Mutations in a minibinder against an HxlR-family regulator

The target was an HxlR-family transcriptional regulator from Succinivibrio, or possibly one domain of it. Its site combined a largely polar helical surface with a hydrophobic patch formed by a strand and a proline-rich loop.

Target sequence: MTTEGKCCKEFLYKGKKYLCSLELAMDVIGGKWKSLLIFHLRNGAMRSSALQHSLTGISNKMFTQSIRELEADGIVKREIFPVIPPKVEYSLTEKGKTLVPIMENLAKWGTSICDNKTKKKDICDSENT

Starting binder, 63 residues: SRPREAVYAAFSGDMPELVEDAEKIIDEAKSLEDFFKRLAAFVIENYLDADDYNAIYEAYKNQ

Predicted structure:
Amino acid sequence: MTTEGKCCKEFLYKGKKYLCSLELAMDVIGGKWKSLLIFHLRNGAMRSSALQHSLTGISNKMFTQSIRELEADGIVKREIFPVIPPKVEYSLTEKGKTLVPIMENLAKWGTSICDNKTKKKDICDSENT
Amino acid sequence: SRPREAVYAAFSGDMPELVEDAEKIIDEAKSLEDFFKRLAAFVIENYLDADDYNAIYEAYKNQ
């Protein structure tokens, strides 16, 4: 039982208890695909197909599962346009936008550990293409 | 049947649980327009995209 004015030893989210807030964060945005989805949406709304194709190697099942979970956690929002065939766009919610600086720092850390440091960061960042 | 082949091609690899549901849409649709509506709802409900819609729709229309 936490008391007033102390750092919480237990965090509650959607009926689950966490002893570590990082564990909560990783349950919500953890894994390769969720983090990449958030990162790719940082510059605005994307068509569902464009978003999926921007993530090289993601299966239909992994895309569907990841984006559905991000929507359920209030991080992305889904817009369905009244056309045939269905047109669907995803964008970050205001809550989701708070994650962008975090994802950018993860990307910077990833750049800092790439194996081709002797050829400068350009190759690791794919900026030479 | 070409529509069933399109369903199998779209889903059997990584979403096989959707095959039976999509085949029911093929079997139960009463007209091309009814098929449009049912397929669109299925695509939206299962977080699929327009490519899945188009492949199955064209196969159904052209049978």

All structures and changes in binding described here came from computational prediction, and none was measured at the bench. Each step mutated the reference, meaning the best design up to that point, and was compared with it.

1. A50E replaced an alanine in binder helix 4 that rested against target P85. Computed binding went up, and the mutant became the reference. The glutamate formed a salt bridge with target R47 and a hydrogen bond to S49. Reaching these polar partners was probably worth more than the small nonpolar contact that alanine had supplied.

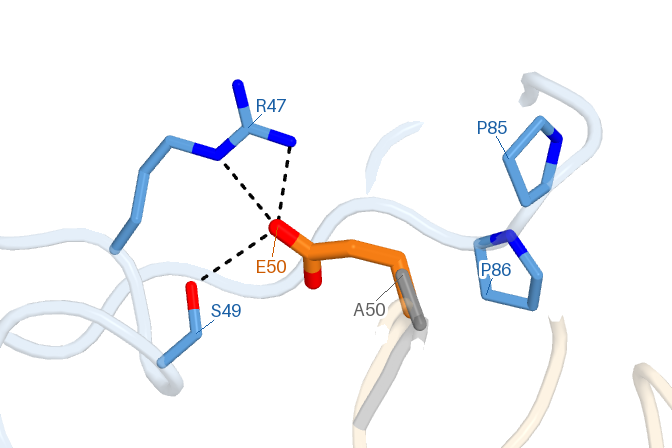
A50E, with the old side chain in gray, the new one in orange, and target R47, S49, P85 and P86 in blue. Each close-up shows one of several predicted models, with close polar atoms joined by dashes; only those that persist from model to model count as bonds in the text.

2. D49N changed a binder loop aspartate that lay against target S48 and S49, hydrogen bonding to S48 and the backbone of S49. Computed binding rose, and the mutation was carried forward. The asparagine stayed against the serines but hydrogen bonded to target Q52 instead, while binder Y47 picked up contact with target I67. An amide may suit this spot because it can donate as well as accept hydrogen bonds without adding bulk.

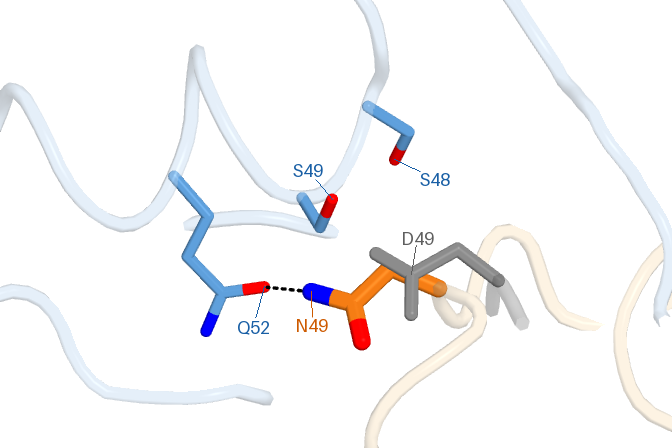
D49N beside target S48, S49 and Q52.

3. D51A and Y53L were made together in helix 4, where the aspartate hydrogen bonded to target H53 and the tyrosine lay on target P85 and P86. Computed binding fell sharply. The binder could not be placed reliably, so there were no new contacts to read. Losing either the hydrogen bond or the aromatic ring against the prolines could have been responsible.

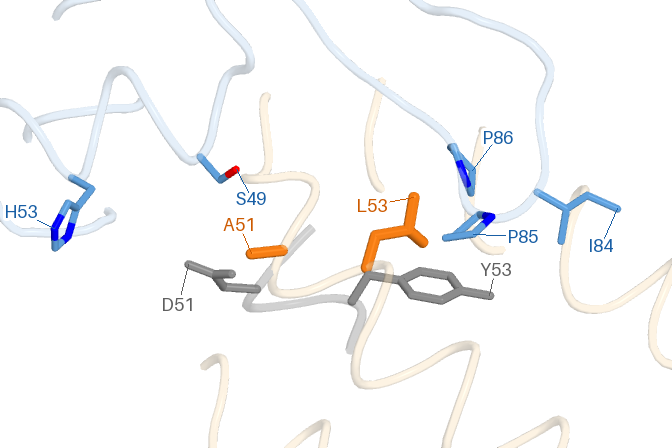
Y53L and D51A with target S49, H53, I84, P85 and P86.

4. N46M altered a helix 3 asparagine that only grazed target T64 and R68. The result was a large drop in computed binding, with no dependable model of the complex. The asparagine's faint contacts did not explain a loss of this size.

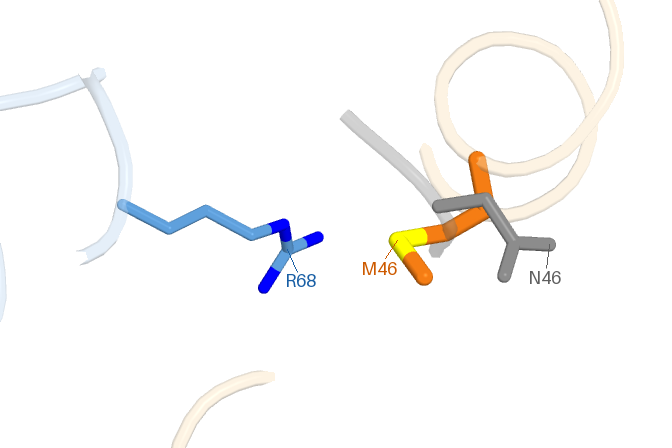
N46M near target R68.

5. D14V replaced a binder loop aspartate that hydrogen bonded to the backbone of target N60 and K61 and leaned on K61. Computed binding went down. The valine hydrogen bonded to N60 through its own backbone, and neighboring binder M15 lost contact with target K61. A branched, nonpolar side chain may have shifted the way this loop sat on the target.

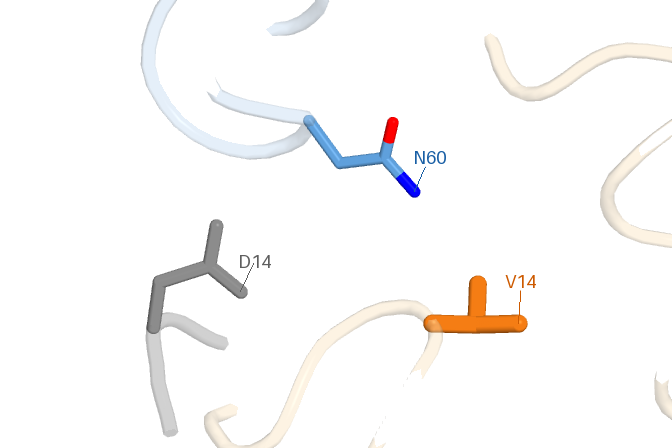
D14V near target N60, with the old binder laid onto the new pose.

6. N46Y and N49L removed the asparagine that brushed target T64 and R68 and the one that met target S48, S49 and Q52. Computed binding dropped steeply, and no trustworthy pose emerged. A leucine side chain cannot keep the hydrogen bond to Q52, but position 46 had already proved sensitive by itself, so the loss could not be assigned to either mutation.

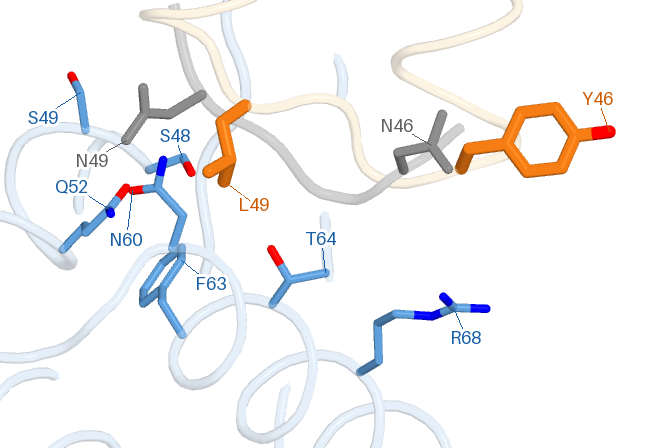
N49L and N46Y with target S48, S49, Q52, N60, F63, T64 and R68.

7. L48A shortened a binder loop leucine that had only marginal contact with target S48 and T64. Computed binding went far down, and the binder's placement became uncertain. Direct contacts did not account for this. The leucine may have supported the loop that presents binder Y47 and N49 to the target.

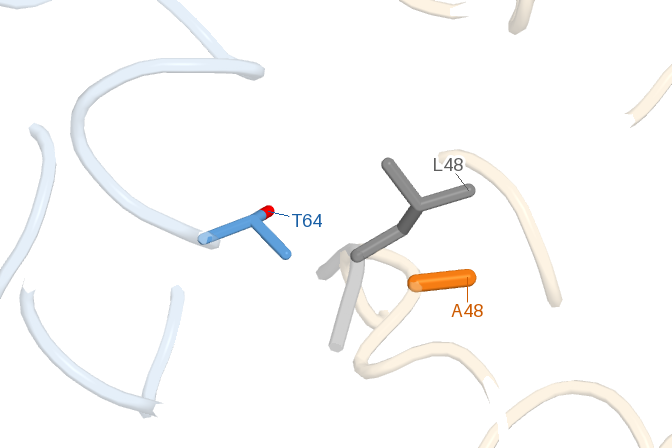
L48A near target T64.

8. A40V and E45D both lay in helix 3, where the alanine sat against target P86 and the glutamate scarcely reached target R68. The pair lowered computed binding. The new residues made much the same contacts, and binder N54 gained one with target P85. However, binder V43 and I44 came off P86, and binder N49 came off target S48. The larger valine may have propped the helix away from the proline, although it was not tested alone.

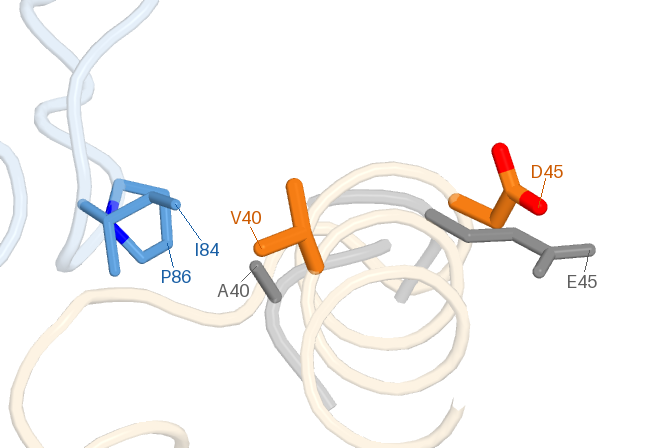
A40V and E45D with target I84 and P86.

9. E50L replaced the glutamate that paired with target R47 and hydrogen bonded to S49. Computed binding fell by a wide margin. The leucine settled on target P85, and the backbone of binder Y47 gained a hydrogen bond to target T64, while binder V43 and N49 lost contact with target P86 and S48, respectively. Nonpolar contact was apparently a poor substitute for the charge pair.

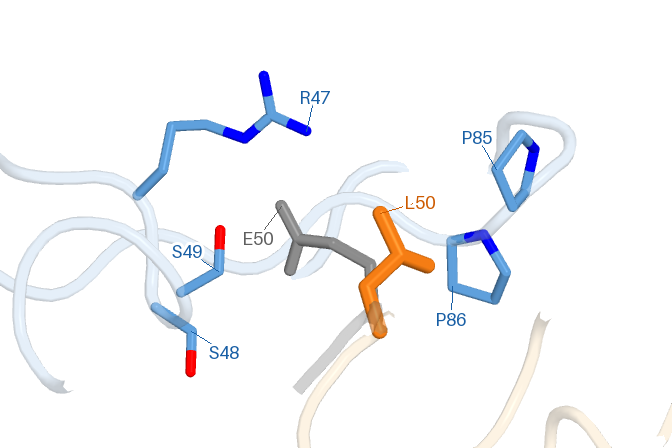
E50L among target R47, S48, S49, P85 and P86.

10. E45A and D51A removed two acidic side chains, the first just within reach of target R68 and the second hydrogen bonded to target H53. A large fall in computed binding followed. Neither alanine kept a consistent contact with the target. D51A was shared with step 3, which suggested that the bond to H53 mattered, but both steps included another mutation.

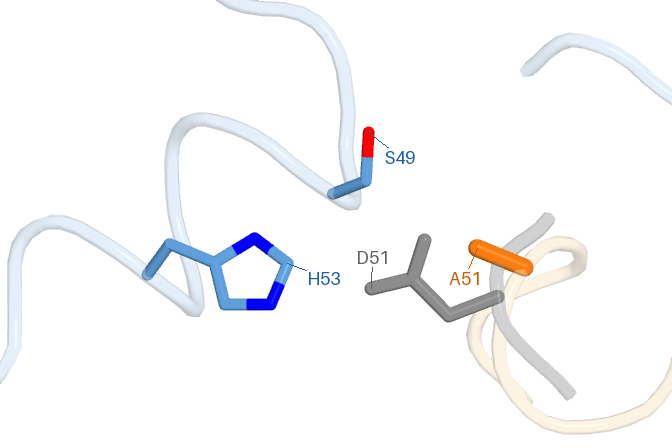
D51A beside target S49 and H53.

11. Y47F was combined with D51E. The loop tyrosine nestled among target T64, I67, R68, E71 and R78 and hydrogen bonded to E71, while the aspartate bonded to target H53. Computed binding declined. The phenylalanine kept the same neighbors but lacked the hydrogen bond, whereas E51 still bonded to H53. The missing hydroxyl was the likelier cause, though a cost from the longer acid could not be excluded.

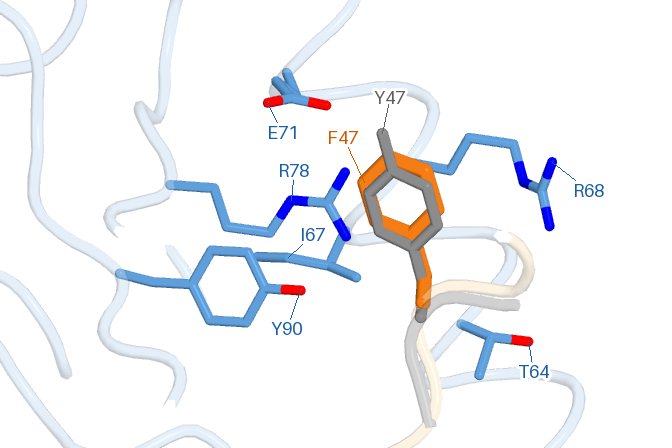
Y47F among target T64, I67, R68, E71, R78 and Y90.

12. M15N changed a binder loop methionine that stretched across target N60, K61 and T64. Computed binding went down markedly. The asparagine only skimmed N60 and K61, and binder D14 lost its hold on K61, although the backbone of binder Y47 gained a hydrogen bond to T64. The long, flexible methionine probably filled space that a short polar side chain could not, steadying its neighbor as well.

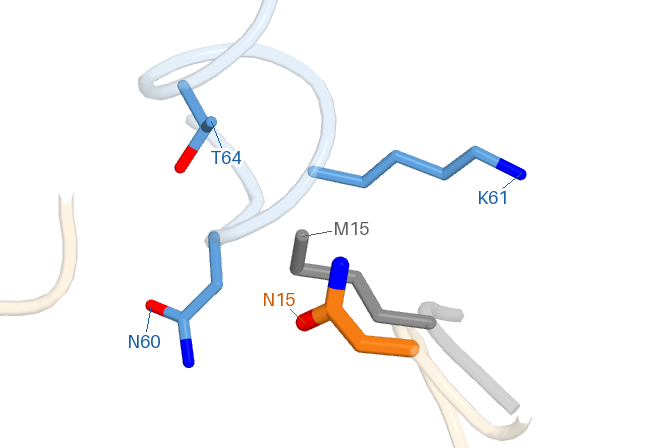
M15N with target N60, K61 and T64.

13. N49Y put an aromatic ring in place of the asparagine that touched target S48 and S49 and bonded to Q52. This sent computed binding sharply down. The tyrosine left the serines to lie against target Q52 and N60, hydrogen bonding to N60. Binder Y47 gained a backbone hydrogen bond to target T64 but lost I67, and binder V43 lost target P86. The ring seemed too large for the space by the serines.

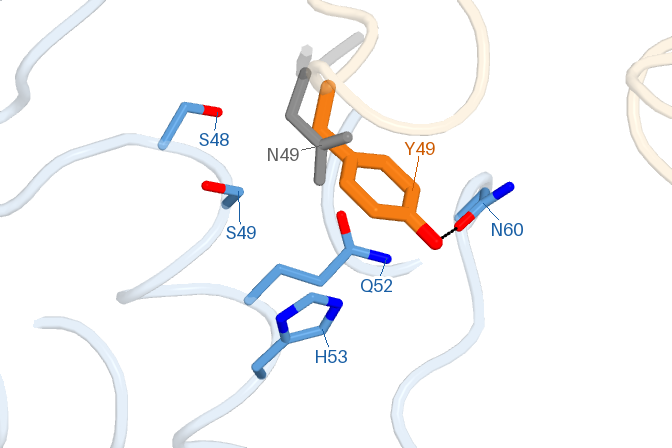
N49Y with target S48, S49, Q52, H53 and N60.

14. I44E was paired with Y47F. The helix 3 isoleucine contacted target I80 and P86 and bonded through its backbone to R78, while the tyrosine lay among target T64, I67, R68 and R78 and bonded to E71. Computed binding dropped heavily, leaving no reliable pose. Y47F had been part of a milder loss in step 11, so placing a charge against the hydrophobic patch was the suspected, though unisolated, cause.

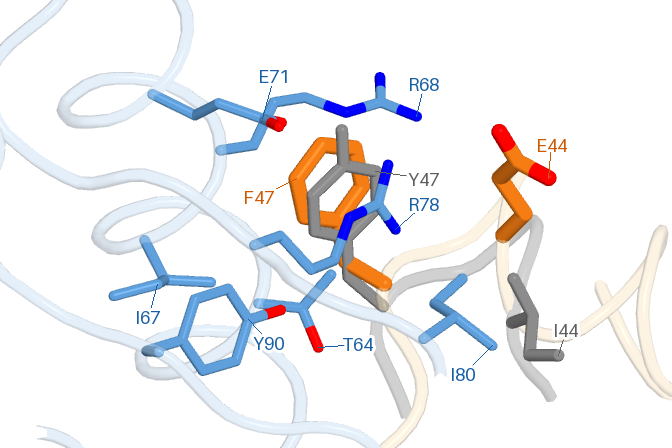
Y47F and I44E with target T64, I67, R68, E71, R78, I80 and Y90.

15. F36L and V43A trimmed two helix 3 side chains, which rested on target I84 and P86, respectively. Computed binding was much lower. L36 hardly reached I84, A43 had only a glancing contact with target R78, and binder N49 lost target S48. Thinner coverage of the hydrophobic loop was the likely reason, with each mutation's share unknown.

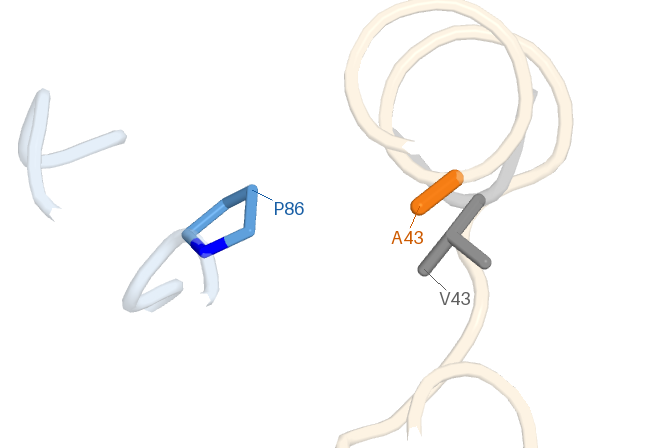
V43A near target P86.

16. E50W exchanged the glutamate that engaged target R47 and S49 for a tryptophan. Computed binding went down, though less than with leucine. The indole lay on target P85 and P86, and binder N49 and Y53 gained hydrogen bonds to target S48 and N60, respectively. Meanwhile binder V43 lost P86, Y53 lost P85, and D52 lost its bond to N60. A broad ring on the prolines may have partly offset the missing salt bridge.

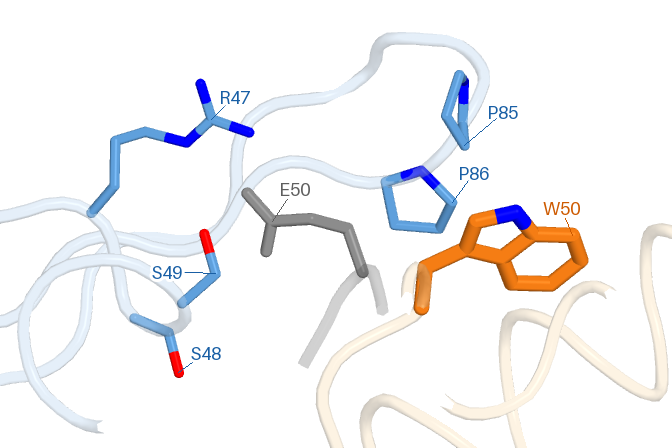
E50W among target R47, S48, S49, P85 and P86.

17. D14G and I44V shortened the aspartate that bonded to the backbone of target N60 and K61 and the isoleucine that met target R78, I80 and P86. Computed binding was essentially unchanged, and the reference was kept. G14 only brushed K61. V44 retained I80 and the backbone bond to R78 but lost P86, while binder A40 gained target I84. Unless opposing effects cancelled, a smaller hydrophobe sufficed at 44, and step 5 reflected the presence of valine more than the absence of aspartate.

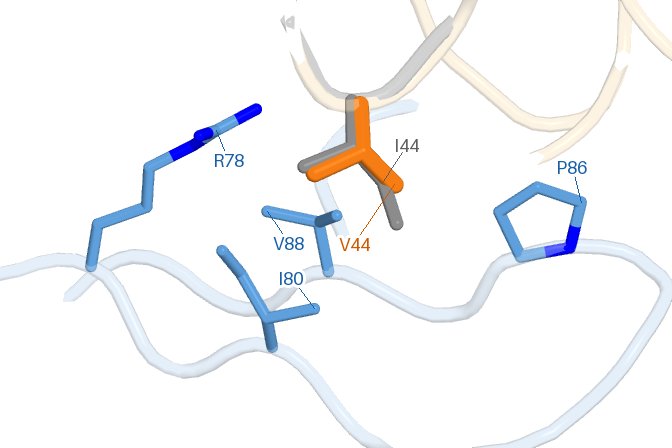
I44V with target R78, I80, P86 and V88.

18. N49R placed a long, charged side chain where asparagine had contacted target S48, S49 and Q52. Computed binding fell substantially. The arginine reached over to target N60 and hydrogen bonded there. Binder Y53 gained a bond to the backbone of target P86, but binder V43 and I44 both lost that proline. As with tyrosine, a large residue here appeared to abandon the serines and disturb the seating of helix 3.

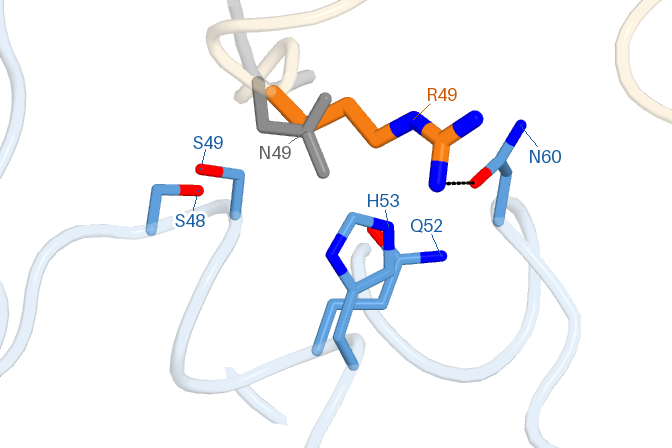
N49R with target S48, S49, Q52, H53 and N60.

19. F36R and D52N changed the helix 3 phenylalanine that lay on target I84 and the helix 4 aspartate that hydrogen bonded to target N60. Computed binding went up, and both mutations entered the reference. The arginine still lay on I84 and also hydrogen bonded to its backbone, binder A40 gained contact with I84, and N52 only grazed N60. Arginine's nonpolar stem and polar tip plausibly suited this loop, but its effect was not separated from that of D52N.

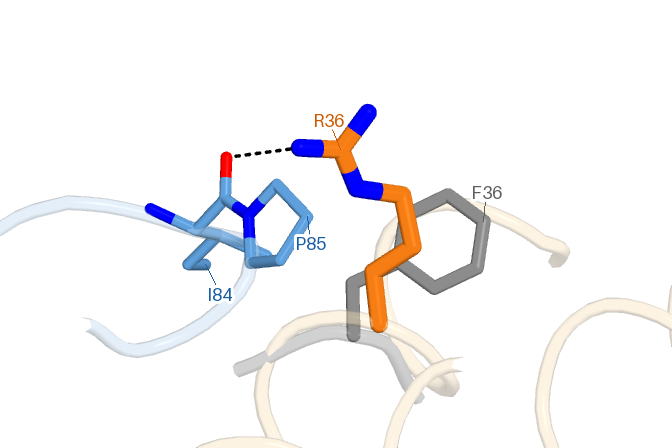
F36R beside target I84 and P85.

The best design overall was the one from step 19, carrying F36R, D49N, E50 from the A50E mutation, and D52N. Its computed binding was far above that of the start, and its interface was predicted with confidence.

Final binder: SRPREAVYAAFSGDMPELVEDAEKIIDEAKSLEDFRKRLAAFVIENYLNEDNYNAIYEAYKNQ

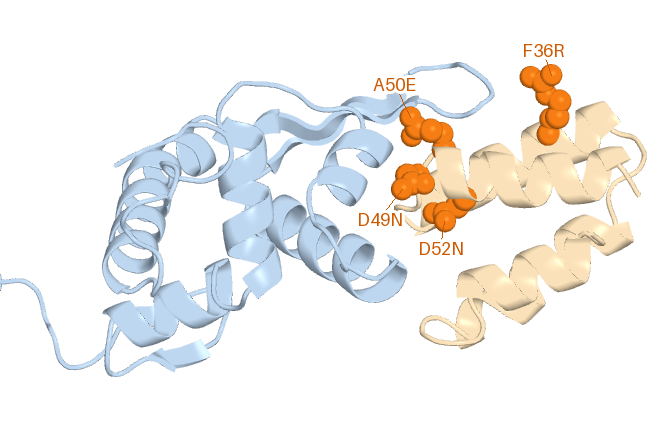
The whole final complex, with the target in pale blue, the binder in pale orange, and side chains that differ from the start as orange spheres.

The predictions favored a binder that covers the target's hydrophobic patch of I80, I84, P85 and P86. In the best design, binder A40, V43, I44 and Y53 did this, with K37 and R36 lying on I84 and the arginine also bonding to its backbone. Valine appeared tolerable at 44. Against the target's helical surface, the preferred binder residues were a tyrosine at 47, hydrogen bonded to target E71, and a long nonpolar methionine at 15, across target N60, K61 and T64. The polar edge favored closely matched partners: a small neutral amide at binder 49 for target Q52, a glutamate at 50 for target R47, and probably an acid at 51 for target H53.

The predictions disfavored large side chains at binder 49, nonpolar ones at 50, valine at 14 and a short polar residue at 15. Paired mutations gave weaker grounds for avoiding a negative charge at 44, added bulk at 40, and smaller side chains at 36, 43 and 53. Binder N46 and L48 were best left alone, since computed binding fell sharply when either was replaced, despite how little they touched the target.